Target, a DUF7659 family protein from Staphylococcus epidermidis (possibly one domain of it): MEKTIAEMKERHREEINNLPMAFAFNNKQLQEGLEKLSASKDEVVGIGAGGFMKKEDVHLLNDTLLRHEKELKLLKNN

Starting binder, a nanobody numbered sequentially rather than by an antibody scheme: QVQLVESGGGLVQAGGSLRLSCAASGFTYSDYVMWWYRQAPGKEREWVAAIEQGRGDTWYADSVKGRFTISRDNAKNTVYLQMNSLKPEDTAVYYCNVLINDRGGIFRLYWGQGTQVTVSA

The target site combines a strand, Val44 to Gly48, with a helical face running from Lys55 to Lys70. The binder's CDR2 meets the target's Val44, Val45 and Lys55, while CDR3 covers its Ile47, Leu61 and Leu65. CDR1 and framework side chains lie along the helical face. All structures and binding changes here are computed predictions, not lab measurements.

## Variant 1: positions 52 and 101

In p.Glu52Leu + p.Asn101His, the outgoing glutamate rests on target Val45, and the asparagine hydrogen-bonds to the backbone of target Gly48. The variant is likely to bind far less avidly than the running best, still the starting design. No reliable pose emerges, so neither mutation can be singled out.

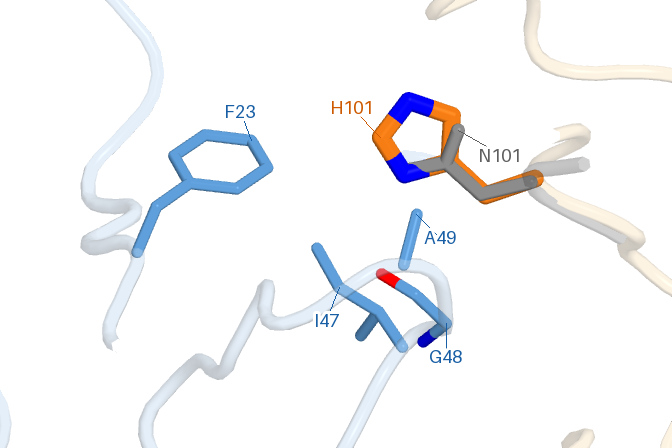
Binder p.Asn101His near target Phe23, Ile47, Gly48 and Ala49, with the old side chain gray, the new one orange and the target blue. Each close-up shows one of several predicted models, with close polar atoms joined by dashes; the text goes by what most predictions agree on, which may be fewer bonds.

## Variant 2: position 109

p.Leu109Ser replaces a CDR3 leucine lying against target Asn62 and Leu65. The variant is predicted to be a much better binder and becomes the running best. Serine keeps the Leu65 contact and hydrogen-bonds to Asn62, which binder Leu99 now also reaches. The smaller side chain may relieve crowding beside Leu99 while giving the target's amide a partner.

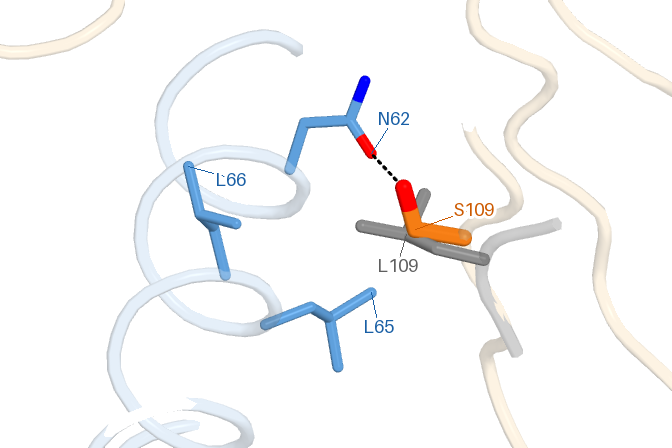
p.Leu109Ser beside target Asn62, Leu65 and Leu66.

## Variant 3: positions 55 and 97

p.Arg55Met + p.Asn97Met removes the binder's hydrogen bonds to the target's Val44 backbone and Asn62, respectively. The variant is expected to engage the target far less strongly than the running best. Its placement is uncertain, but methionine's side chain cannot donate a hydrogen bond, which could matter at either position.

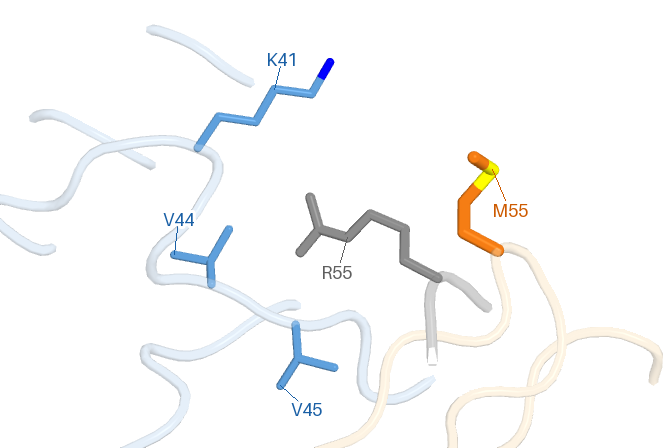
p.Arg55Met near target Lys41, Val44 and Val45.

## Variant 4: position 107

p.Phe107Trp enlarges the CDR3 ring that sits among target Ile16, Met21, Ile47, Leu61 and Leu65. It likely leaves complex formation about unchanged and is not kept. The indole trades Ile16 and Met21 for target Phe23 and Gly48, while binder Asn101 gains target Ala49 but loses its bond to Gly48. Gains and losses seem to cancel.

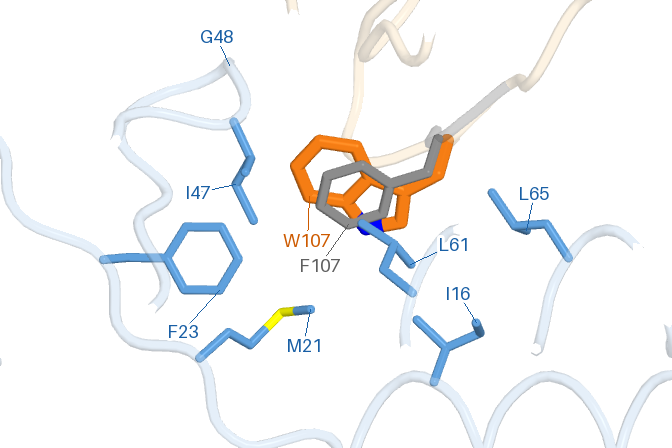
p.Phe107Trp among target Ile16, Met21, Phe23, Ile47, Leu61 and Leu65.

## Variant 5: positions 33 and 52

p.Val33Ile + p.Glu52Tyr changes a CDR1 valine that grazes target Gly46 and the CDR2 glutamate on target Val45. The predicted verdict is an improved binder, and both mutations enter the running best. Ile33 reaches target Val58, while Tyr52 covers Val45 and Gly46 and hydrogen-bonds to the Gly46 backbone. Glycine leaves a strand exposed, which plausibly suits a flat ring with a polar tip, though the credit cannot be divided.

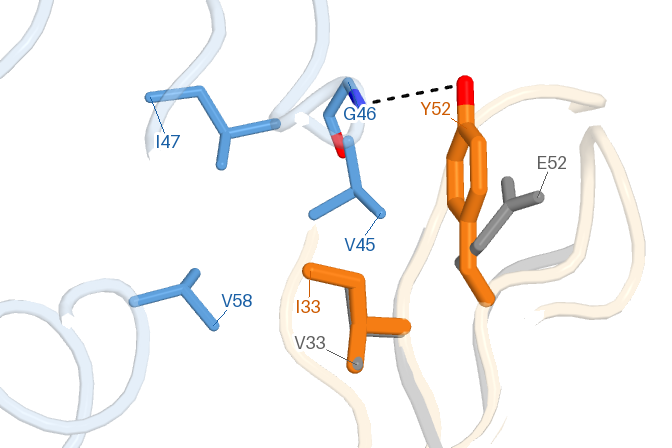
p.Glu52Tyr and p.Val33Ile with target Val45, Gly46, Ile47 and Val58.

## Variant 6: positions 31, 52, 55 and 106

In p.Asp31Asn + p.Tyr52Asp + p.Arg55Gly + p.Ile106Asp, the original Asp31, Tyr52 and Arg55 line the target's Val44 to Gly46, while Ile106 has no stable partner. The variant is likely to bind far less avidly than the running best. Asp52 only brushes target Val45, and the other replacements make no lasting contact. Binder Gln53 picks up the Gly46 backbone, apparently too little to restore the hold on the strand.

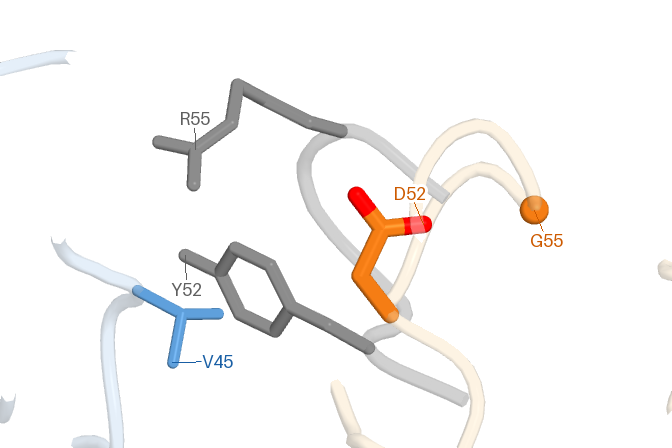
p.Arg55Gly and p.Tyr52Asp near target Val45, with the old binder laid onto the new pose.

## Variant 7: positions 57 and 59

p.Asp57Met + p.Trp59Phe alters CDR2 around target Lys55. The aspartate forms a salt bridge with that lysine, and the tryptophan bonds to its backbone while covering target Val45 and Val58. The prediction is a much worse binder than the running best, with no dependable pose. Losing both the negative charge and the indole NH is a reasonable explanation.

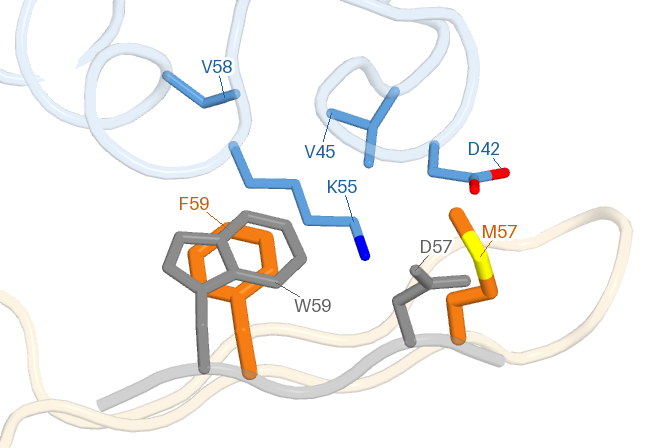
p.Trp59Phe and p.Asp57Met near target Asp42, Val45, Lys55 and Val58.

## Variant 8: position 109

p.Ser109Ile replaces the serine that bonds to target Asn62 and touches Leu65. Modelled engagement is weaker than for the running best. Isoleucine contacts target Leu65 and Leu66, but Asn62 loses its hydrogen bonds to binder residues 109 and Tyr37, along with its contact with Leu99. With these neighbors, the extra bulk seems to disturb the fit around Asn62.

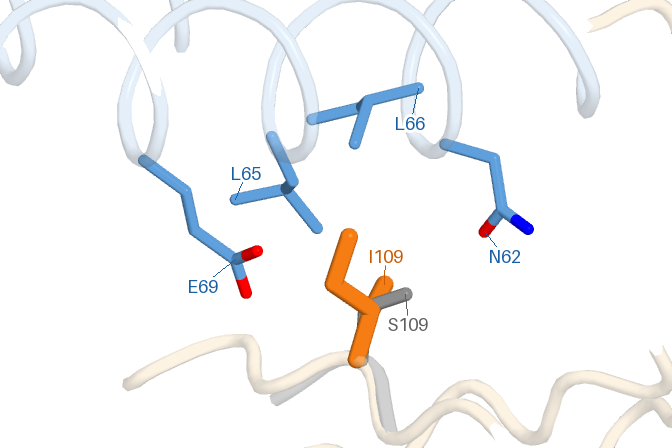
p.Ser109Ile beside target Asn62, Leu65, Leu66 and Glu69.

## Variant 9: position 30

p.Ser30Thr adds a methyl group to a CDR1 residue with no regular target contact. It likely leaves complex formation unaffected and is not retained. Threonine also stays off the interface, which presumably explains this.

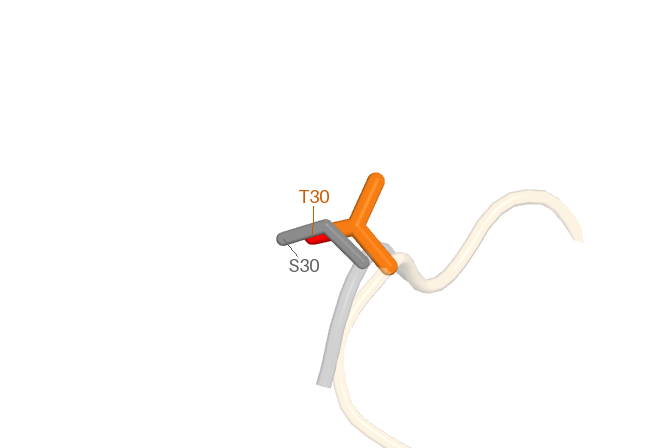
p.Ser30Thr, with no target residue close enough to draw.

## Variant 10: positions 35, 52, 59 and 107

p.Trp35Thr + p.Tyr52Met + p.Trp59Glu + p.Phe107Ile replaces the binder's aromatics over target Val58, His59 and Asn62 (Trp35), the strand (Tyr52), Lys55 (Trp59) and the hydrophobic patch (Phe107). The predicted verdict is a severely impaired binder relative to the running best. Met52 and Glu59 still reach target Lys55, but Thr35 hardly meets Asn62 and Ile107 retains only Leu61. The combined loss of broad ring surfaces is probably responsible.

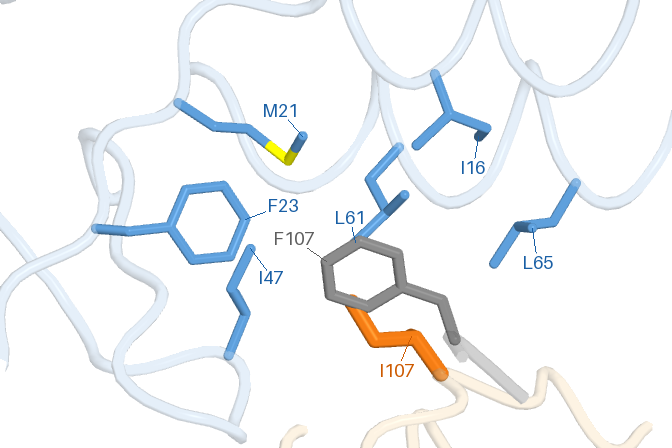
p.Phe107Ile among target Ile16, Met21, Phe23, Ile47, Leu61 and Leu65.

## Variant 11: position 54

p.Gly54Ile adds a side chain at a CDR2 position that makes no steady contact. The variant is likely to bind about as well as the running best, which stands. Isoleucine finds no partner either, and the loop appears to tolerate it.

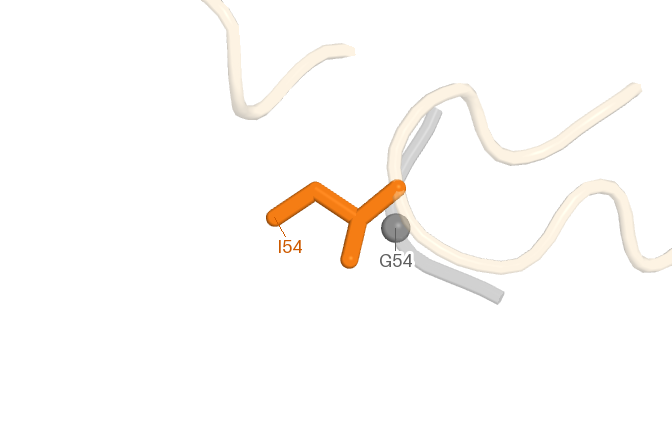
p.Gly54Ile, with no target residue within drawing range.

## Variant 12: position 99

p.Leu99Pro changes the CDR3 leucine resting on target Leu61 and Asn62. It is predicted to give a worse binder than the running best. Proline only skims target Asn62 and Leu65, while binder Tyr37 loses its bond to target Asp63 and binder Trp47 leaves target His59. Proline's constrained backbone may unsettle this face of the nanobody.

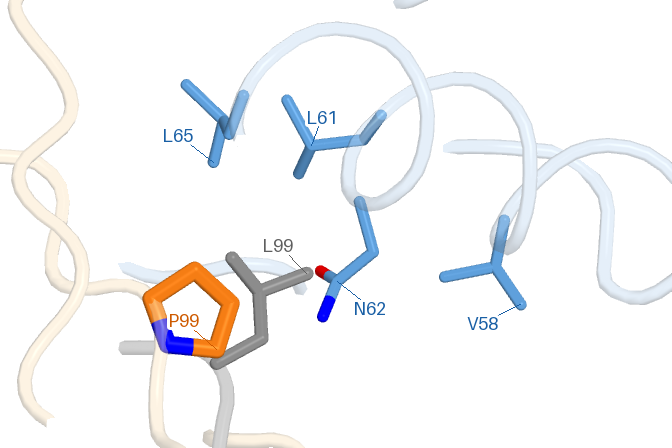
p.Leu99Pro near target Val58, Leu61, Asn62 and Leu65.

## Variant 13: positions 31, 52, 55 and 101

p.Asp31Ala + p.Tyr52Asp + p.Arg55Gly + p.Asn101Arg changes binder residues spread along the target from Val44 to Ala49. The variant is expected to engage far less strongly than the running best. Arg101 reaches target Phe23 and Ala49, but Ala31 and Gly55 lose contact and Asp52 scarcely touches Val45. The replacements make none of the old bonds to the strand's backbone, a likely cause.

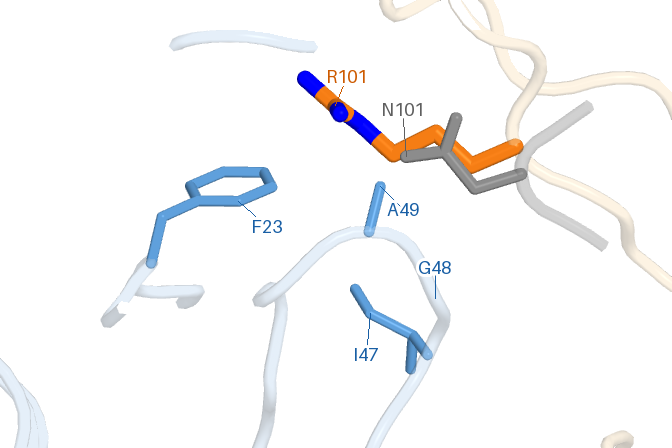
p.Asn101Arg near target Phe23, Ile47, Gly48 and Ala49.

## Variant 14: positions 54, 99, 106 and 109

In p.Gly54Ile + p.Leu99Val + p.Ile106Gln + p.Ser109Ile, the original Gly54 and Ile106 lack steady contacts, Leu99 touches target Leu61 and Asn62, and Ser109 bonds to Asn62. The combination likely favors complex formation, and all of it passes into the running best. Val99 adds target Leu65, Ile109 spans Asn62, Leu65 and Glu69, and binder Trp111 gains a hydrogen bond to Glu69. Residues 54 and 106 stay clear. Since Ile109 alone was unfavorable, the smaller Val99 may make room for it, although no variant isolates that pairing.

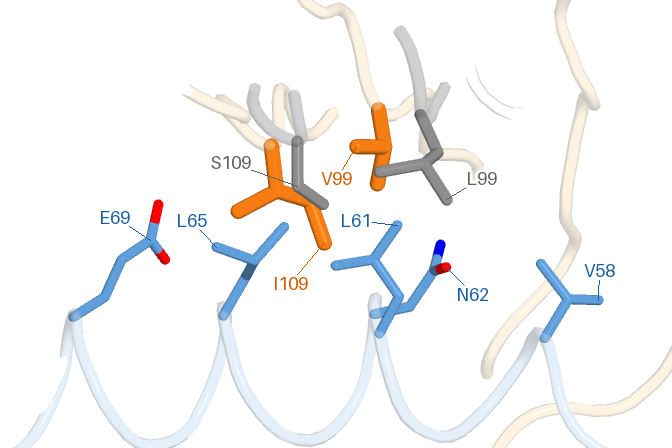
p.Leu99Val and p.Ser109Ile with target Val58, Leu61, Asn62, Leu65 and Glu69.

## Variant 15: positions 31, 99, 101 and 109

p.Asp31Tyr + p.Val99Thr + p.Asn101Gly + p.Ile109Leu alters the binder's contacts with target Gly46 (Asp31), Gly48 and Ala49 (Asn101), and the helix around Leu65 (Val99, Ile109). The predicted verdict is a greatly impaired binder against the running best. Leu109 still covers the helix and Thr99 bonds to target Asn62, but Thr99 gives up Leu61 and Leu65. Tyr31 loses contact and Gly101 retains little, so looser packing at several points may be the cause.

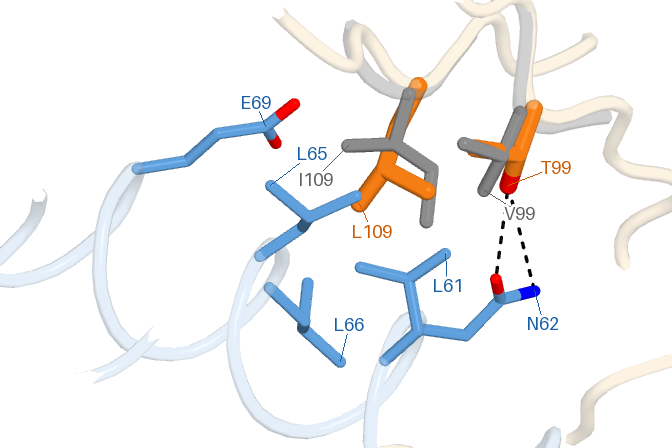
p.Ile109Leu and p.Val99Thr with target Leu61, Asn62, Leu65, Leu66 and Glu69.

## Variant 16: position 55

p.Arg55Gly removes the arginine that bonds to the target's Val44 backbone while lying near the like-charged target Lys55. The variant is likely to bind far less avidly than the running best. Glycine makes no lasting contact, and binder Tyr52 also loses its bond to target Gly46. The arginine seems to hold CDR2 against the strand, outweighing any repulsion, and its loss may contribute to variants 3, 6 and 13.

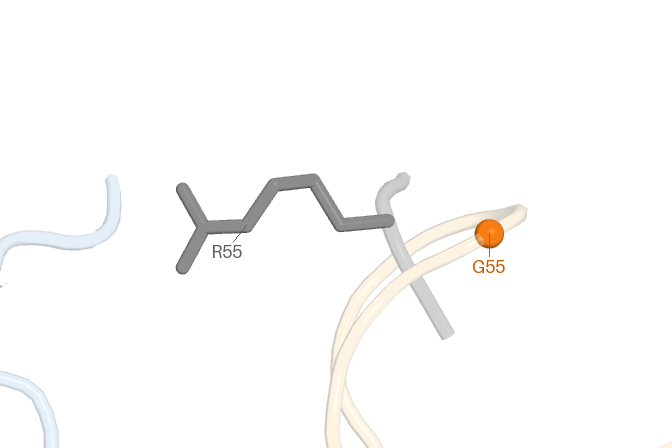
p.Arg55Gly with the old binder laid onto the new pose and no target residue near enough to draw.

## Variant 17: positions 33, 55, 97 and 109

p.Ile33Leu + p.Arg55Leu + p.Asn97Tyr + p.Ile109Val changes the isoleucine on target Val45 and Val58, the hydrogen-bond partners of target Val44 and Asn62, and the isoleucine over target Leu65. The prediction is a much worse binder than the running best. No trustworthy pose results; losing Arg55 might suffice, leaving the other mutations unresolved.

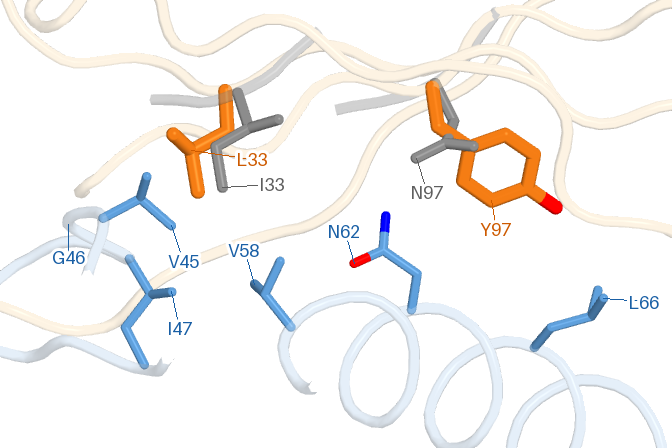
p.Ile33Leu and p.Asn97Tyr near target Val45, Gly46, Val58 and Asn62, with the variant laid onto the earlier design's pose.

## Variant 18: positions 52 and 109

p.Tyr52Glu + p.Ile109Phe replaces the tyrosine on target Val45 and Gly46 and the isoleucine on target Asn62, Leu65 and Glu69. Modelled engagement is far weaker than for the running best. Glu52 keeps only Val45, Phe109 sits on Leu65 and Leu66, and binder Val99 leaves target Leu61 and Asn62. The lost strand bond and crowding by the new ring could both contribute.

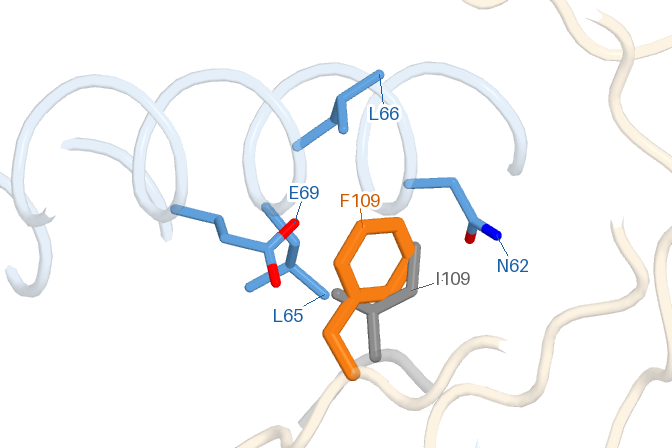
p.Ile109Phe beside target Asn62, Leu65, Leu66 and Glu69.

## What the target asks of a binder

The overall best is variant 14, which has a confidently modelled interface and is predicted to bind far better than the start. It carries p.Val33Ile + p.Glu52Tyr + p.Gly54Ile + p.Leu99Val + p.Ile106Gln + p.Leu109Ile.

Final sequence: QVQLVESGGGLVQAGGSLRLSCAASGFTYSDYIMWWYRQAPGKEREWVAAIYQIRGDTWYADSVKGRFTISRDNAKNTVYLQMNSLKPEDTAVYYCNVVINDRGGQFRIYWGQGTQVTVSA

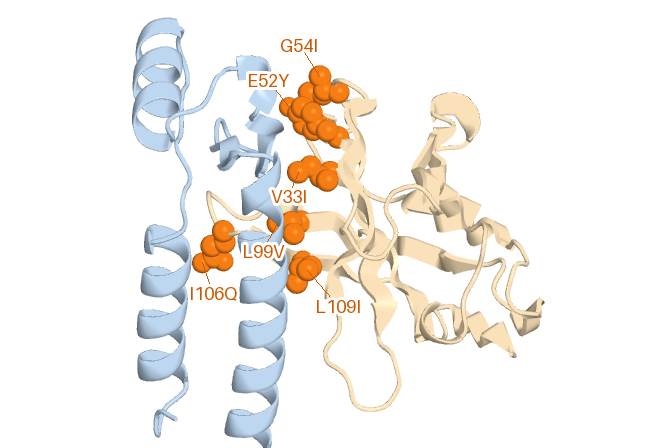
The final complex, with the target pale blue, the binder pale orange and side chains that differ from the start as orange spheres.

Along the target's strand, the predictions favor side chains that hydrogen-bond to exposed backbone: binder Arg55 at Val44, the best-supported requirement, and Tyr52 at Gly46, with Ile33 packing nearby. They also favor keeping the binder's Asp57 and Trp59 at target Lys55, Trp35 on the helix, Asn97 at target Asn62 and Asn101 near target Gly48, though these were changed only in combinations.

The target's patch around Ile47, Leu61 and Leu65 appears to want an aromatic at binder position 107, either phenylalanine or tryptophan. Positions 99 and 109 are best chosen together, with serine favored beside Leu99 and isoleucine working beside Val99. Positions 30, 54 and 106 offer little direct contact. The predictions argue against removing Arg55, putting proline at 99, stripping several aromatics at once, or crowding target Asn62 with bulky residues at both 99 and 109.